Student: The target is an HPt domain-containing protein from Azonexus: MTTTPPFAIDKPAIMERLGGDREIYAMMIDIFLQDVEHNCRNLLAASLSGSAELLVREAHTVKGLLATMSDDHGAELALALEMQARQGVMDGAEAKAQGIVARINEVAAVLRVSER

The starting nanobody, numbered sequentially along its chain, is: EVQLVESGGGLVQPGGSLRLSCAASGFNILKHTMAWFRQAPGKEREGVSGIRPVFGTTYYADSVKGRFTISSDNAKNTVYLQMNSLRPEDTAVYYCARSRDFNRDTIFDPSKYYWGKGTLVTVSS

Here is the predicted structure of the unmutated complex.
Amino acid sequence: MTTTPPFAIDKPAIMERLGGDREIYAMMIDIFLQDVEHNCRNLLAASLSGSAELLVREAHTVKGLLATMSDDHGAELALALEMQARQGVMDGAEAKAQGIVARINEVAAVLRVSER
Amino acid sequence: EVQLVESGGGLVQPGGSLRLSCAASGFNILKHTMAWFRQAPGKEREGVSGIRPVFGTTYYADSVKGRFTISSDNAKNTVYLQMNSLRPEDTAVYYCARSRDFNRDTIFDPSKYYWGKGTLVTVSS
């Protein structure tokens, strides 16, 4: 049994934050999709680096990315990893980073088939 | 008319700090990738840092990671570069840059940007 909610795009919530600007909404989706590989690669590299400081920065970045897409669950995963790294605790960081990468790819898959 | 106005350059000692500003007008930075490039005397222009303001995501050249921080104030349509632990090799003219459209290419591809006038940063004793 999983308690992980599937990602569904909340266009009304996103549009409200964007002031109703449909061009910015469409562009935001395009940029998210363009940057998936870069952001995922950076997070995984940080989780393997032994550098808590680098992991804090990369986890914070993907937290913001997921929060902007209104993926609260994904943002909570990234926040937990960020907080762990701030405490210098690197145990299990790679596994948590892989979970966040999987979530980013789930979000990307939904966005690829969504209307702009 | 699109304008990018850089400021904050100057002379600073090694180990010092400077904060560069880029005031943008004639467009909304939320619709673009914004970047800082630099050109040292006798060298080609190189990417320093980039930001996608709509997400707040940031990018850095390896040579400046950990020392430089890019940020934006979207309400002021302004991008900043905080430069710490400056070294003599950071001496250059620093250019604010805006992607041509919805820049989907490599962040530091200079052919994909419009440029400001630049601001000089000199790091010397």

Tutor: All structures and binding outcomes here are computed predictions, not measurements.

Student: Would you expect F55L, in CDR2, to help this binder engage the target?

Tutor: Yes, it should help. Leucine keeps phenylalanine's contacts with target Met28, Ile31, Phe32, Leu65 and Thr68, and the binder gains contact with target Arg57. A smaller hydrophobic side chain may fit this largely nonpolar patch more comfortably. This variant becomes the parent sequence.

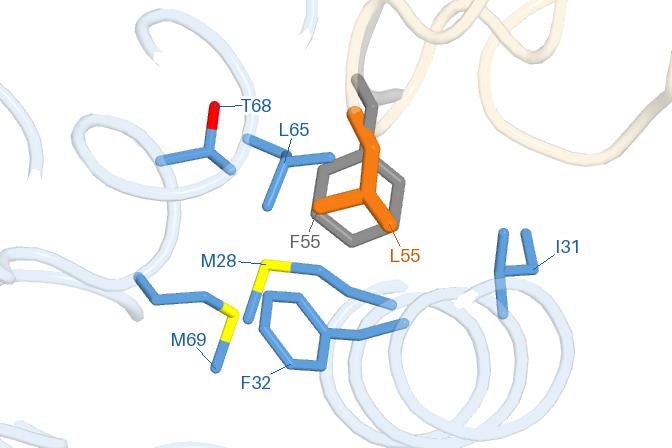
F55L beside target Met28, Ile31, Phe32 and Leu65, with the old side chain gray, the new orange and the target blue. Here and below, any dashes link polar atoms that lie close in one sampled model; the text follows the consensus of the predictions, so the two can differ.

Student: What would you expect from T57D, also in CDR2?

Tutor: Much stronger binding, probably. Thr57 only grazes the target, whereas aspartate rests against target Leu65, though close to the similarly charged Asp35. Binder Leu55 loses some packing but gains a backbone hydrogen bond to target Thr68, and binder Arg104 bonds to target Asn39. The benefit may come from this rearrangement. The change is kept.

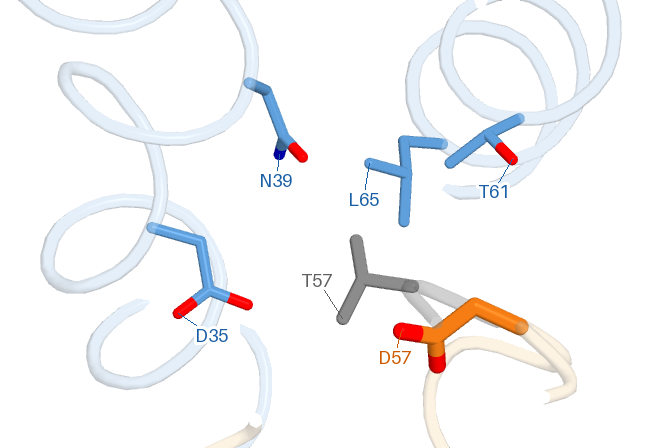
T57D with target Asp35, Asn39, Thr61 and Leu65.

Student: Is complex formation now favoured or disfavoured by L55F?

Tutor: Disfavoured, the model says. Leu55 touches target Ile31 and Leu65. The ring also reaches Met28, but the backbone hydrogen bond to Thr68 disappears, suggesting that extra bulk shifts the loop. Leucine stays.

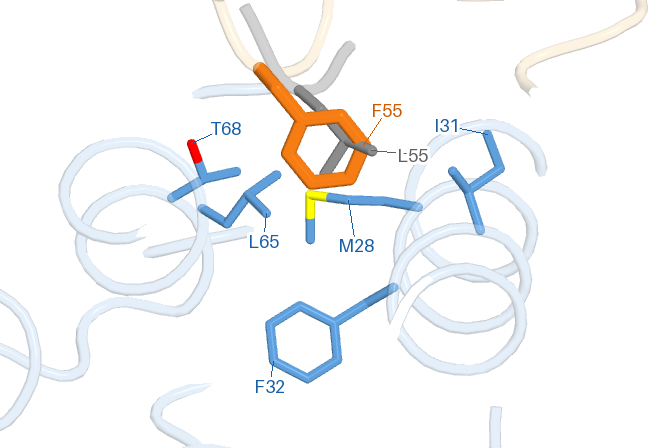
L55F with target Met28, Ile31, Leu65 and Thr68.

Student: Is D57V harmful or helpful to the complex?

Tutor: Very harmful, by prediction. Valine removes the like-charge pairing with target Asp35 and touches Asn39 instead of Leu65. The binder's hydrogen bonds to Thr68 and Asn39 both go, so aspartate may support an arrangement worth more than its electrostatic cost. Asp57 stays.

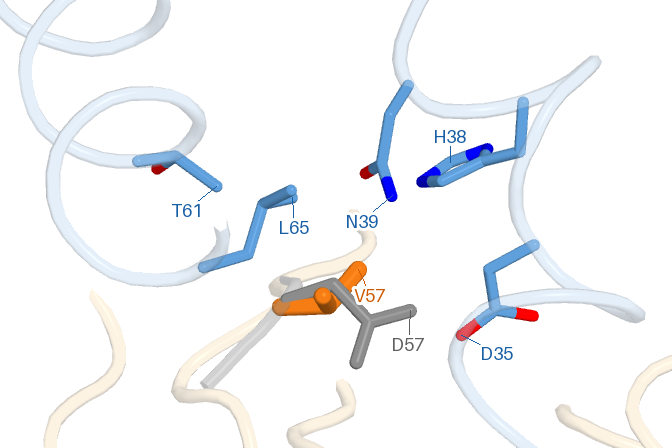
D57V near target Asp35, Asn39 and Leu65, with the old binder laid onto the new pose.

Student: Is the L55G variant predicted to bind more strongly?

Tutor: No, far more weakly, and the model cannot place the binder reliably. Glycine has no side chain to cover target Ile31 and Leu65, which probably removes an anchor. The parent sequence stands.

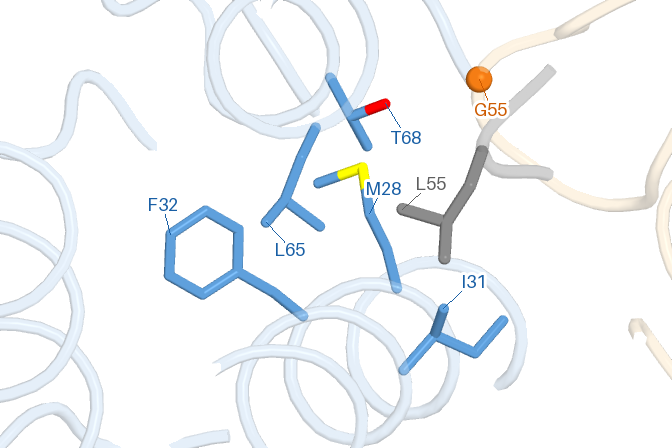
L55G with target Ile31, Leu65 and Thr68.

Student: Would you expect F102L, in CDR3, to help engagement?

Tutor: Yes, it should. Both side chains contact target Met27 and Ile31. Binder Leu55 regains target Phe32, while binder Arg104 loses its bond to Asn39 and settles against Asp35. Leucine may let the neighbouring loops seat better. It joins the parent sequence.

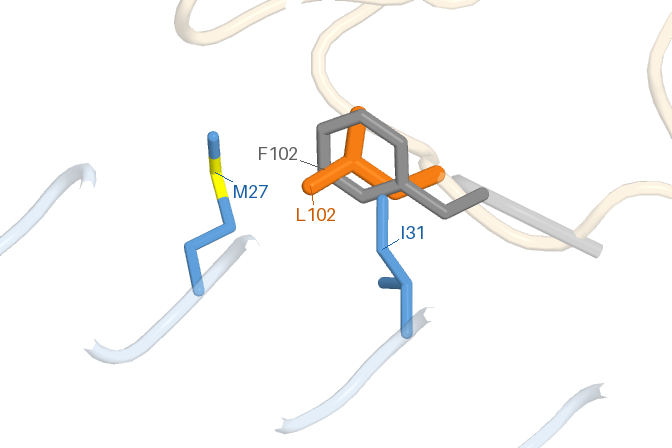
F102L with target Met27 and Ile31.

Student: What would you expect from L102A?

Tutor: Weaker binding, likely. Alanine still touches target Met27 and Ile31, but its methyl group presumably buries less of their hydrophobic surface. Leu102 remains.

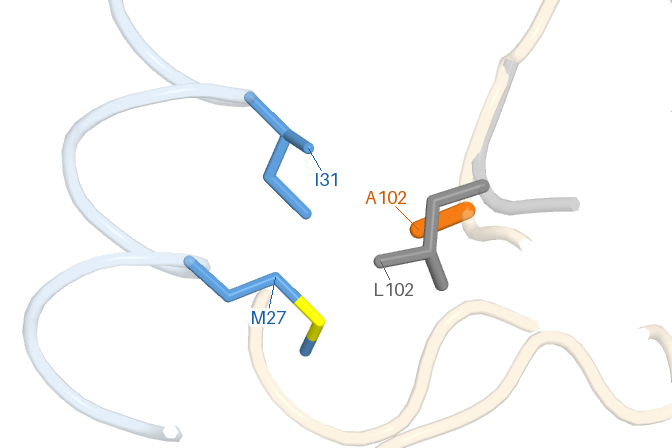
L102A with target Met27 and Ile31.

Student: Is complex formation favoured or disfavoured by L55E?

Tutor: Strongly disfavoured in the prediction, which yields no trustworthy bound arrangement. Leucine lies against target Ile31, Phe32 and Leu65, and burying a carboxylate there would probably be costly. The change is dropped.

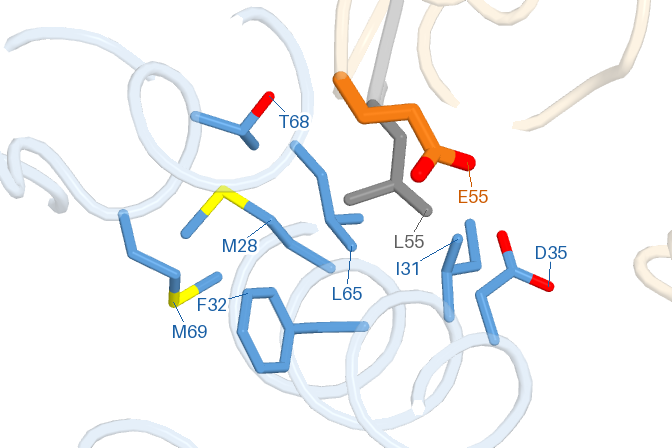
L55E with target Ile31, Phe32, Asp35 and Leu65.

Student: Is L30K, in CDR1, harmful or helpful?

Tutor: It is predicted to be very harmful. Lysine still touches target Ile24, but a charged residue likely suits that nonpolar partner less well than leucine. Binder Leu55 also loses its contact with Phe32 and its hydrogen bond to Thr68. Leu30 stays.

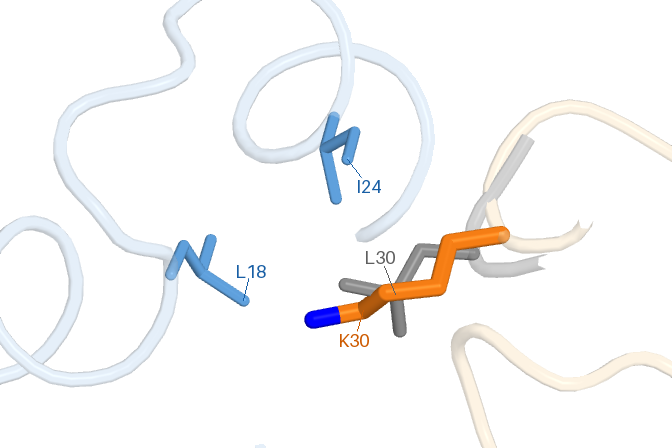
L30K with target Leu18 and Ile24.

Student: Is the N103F variant, in CDR3, predicted to bind more strongly?

Tutor: No, it appears to bind more weakly. Asn103 just brushes target Gln34, while phenylalanine lies against it. The contacts don't explain the loss, though polar glutamine may offer a ring little reward. Asn103 is retained.

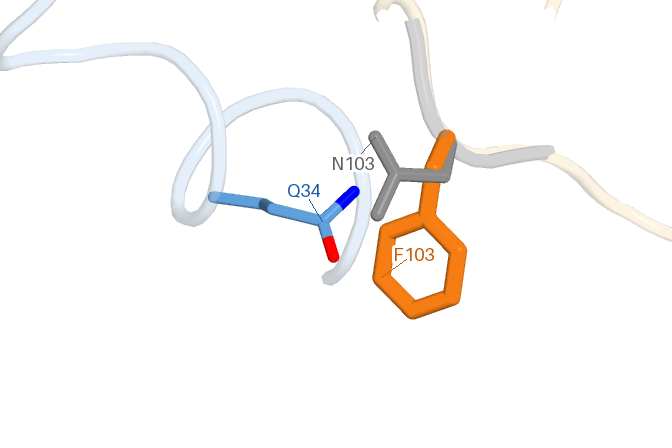
N103F with target Gln34.

Student: With Leu102 in place, would you expect L55F to help?

Tutor: No, it should hinder engagement greatly. Phenylalanine keeps leucine's contacts with target Ile31, Phe32 and Leu65 and adds Met28, but again loses the backbone hydrogen bond to Thr68. Touching more residues apparently does not mean fitting better. The parent sequence is unchanged.

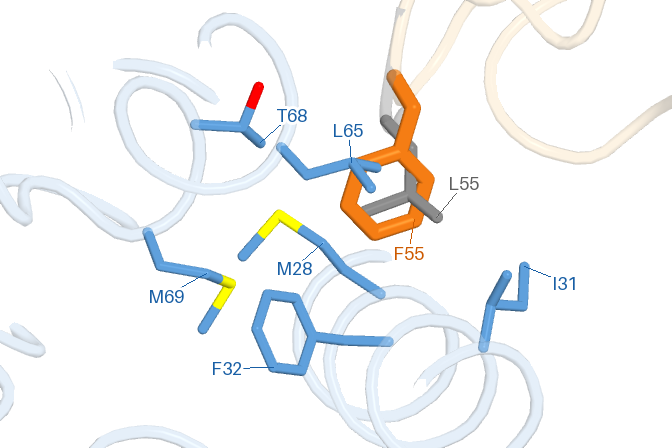
L55F with target Met28, Ile31, Phe32, Leu65 and Thr68.

Student: What would you expect from D57S?

Tutor: Weaker binding, likely. Serine trades the Leu65 contact and the nearby like charge for hydrogen bonds to target Asp35 and Asn39. That sounds attractive, but binder Leu55 loses its bond to Thr68 and binder Arg104 its packing against Asp35. Those losses may outweigh the gains, and aspartate stays.

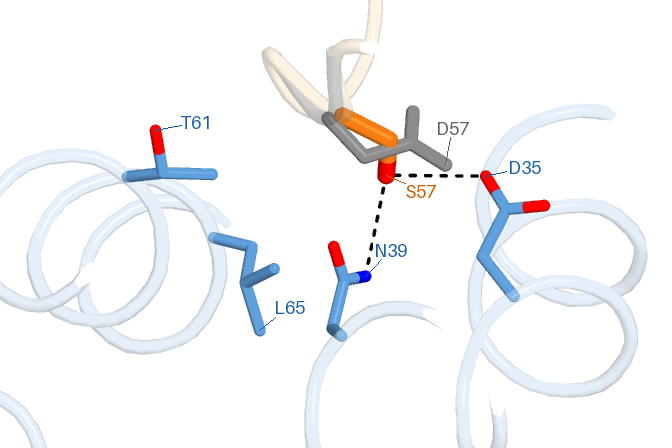
D57S near target Asp35, Asn39 and Leu65, with the old binder laid onto the new pose.

Student: Is complex formation favoured or disfavoured by L55Y?

Tutor: Heavily disfavoured, as modelled. Tyrosine covers the same patch as phenylalanine and hydrogen-bonds to the backbone of target Met28, yet it too lacks leucine's backbone bond to Thr68. An aromatic ring seems too bulky here, so leucine remains.

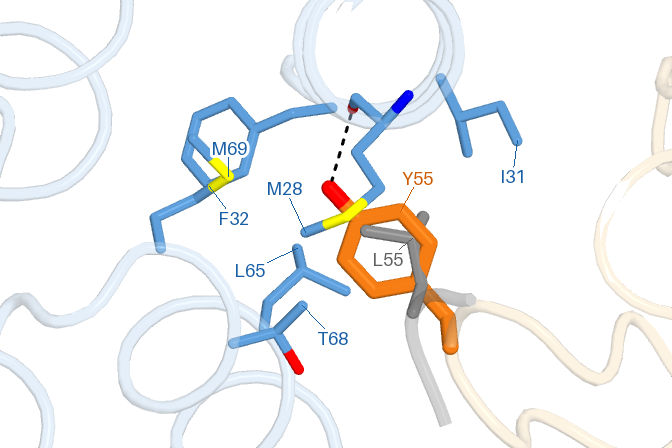
L55Y with target Met28, Ile31, Phe32, Leu65 and Thr68.

Student: Is K31M, in CDR1, harmful or helpful?

Tutor: Very harmful, according to the prediction. Binder Lys31 forms salt bridges with target Asp21 and Glu23 while touching Ile24. Methionine contacts Glu23, Ile24 and Met27, but being uncharged it cannot replace those bridges, which probably explains the loss. Lysine stays.

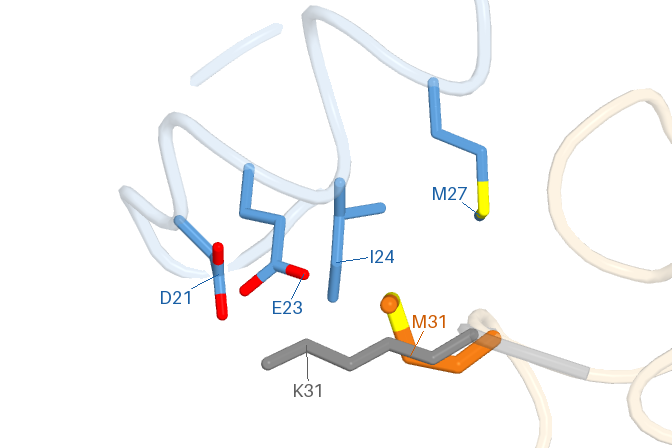
K31M with target Asp21, Glu23, Ile24 and Met27.

Student: Is the N28D variant, also in CDR1, predicted to bind more strongly?

Tutor: No, it appears to bind more weakly. Binder Asn28 only skims target Ile24. Aspartate brings a negative charge close to target Asp21, and that repulsion seems to go uncompensated. The change is not kept.

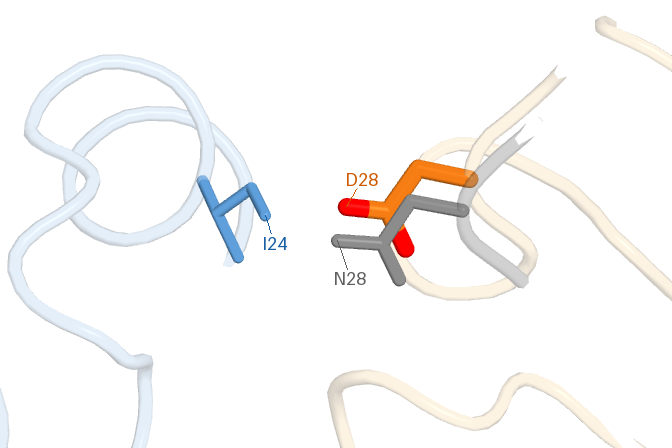
N28D with target Ile24.

Student: Which design is best overall?

Tutor: F55L+T57D+F102L, which has a confidently modelled interface and is predicted to bind far more strongly than the starting nanobody: EVQLVESGGGLVQPGGSLRLSCAASGFNILKHTMAWFRQAPGKEREGVSGIRPVLGDTYYADSVKGRFTISSDNAKNTVYLQMNSLRPEDTAVYYCARSRDLNRDTIFDPSKYYWGKGTLVTVSS

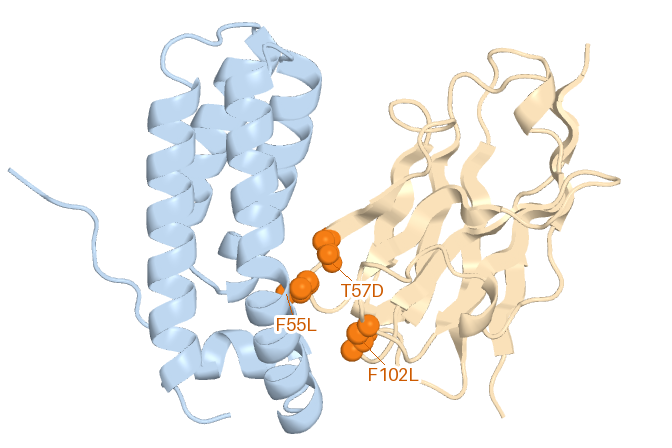
The final complex, with the target pale blue, the binder pale orange and the changed side chains as orange spheres.

Student: What does this target want from a binder?

Tutor: The predictions favour medium-sized aliphatic side chains on its hydrophobic helical surface: binder Leu55 against target Ile31, Phe32 and Leu65, Leu102 against Met27 and Ile31, and Leu30 against Ile24. Binder Val54 also covers target Met27 and Met28, though no variant probes it.

Around that core, they favour positive charges facing the target's acidic residues. Binder Lys31 pairs with Asp21 and Glu23, while binder Arg52 and Arg104, neither of them varied, pair with Asp35. At binder position 57, aspartate beats threonine, valine and serine despite neighbouring Asp35, perhaps because it supports Leu55's backbone bond to Thr68.

They argue against aromatic rings at binder positions 55, 102 and 103, very small residues at 55 and 102, glutamate at 55, lysine at 30, losing the charge at 31, and adding an acid at 28 beside target Asp21.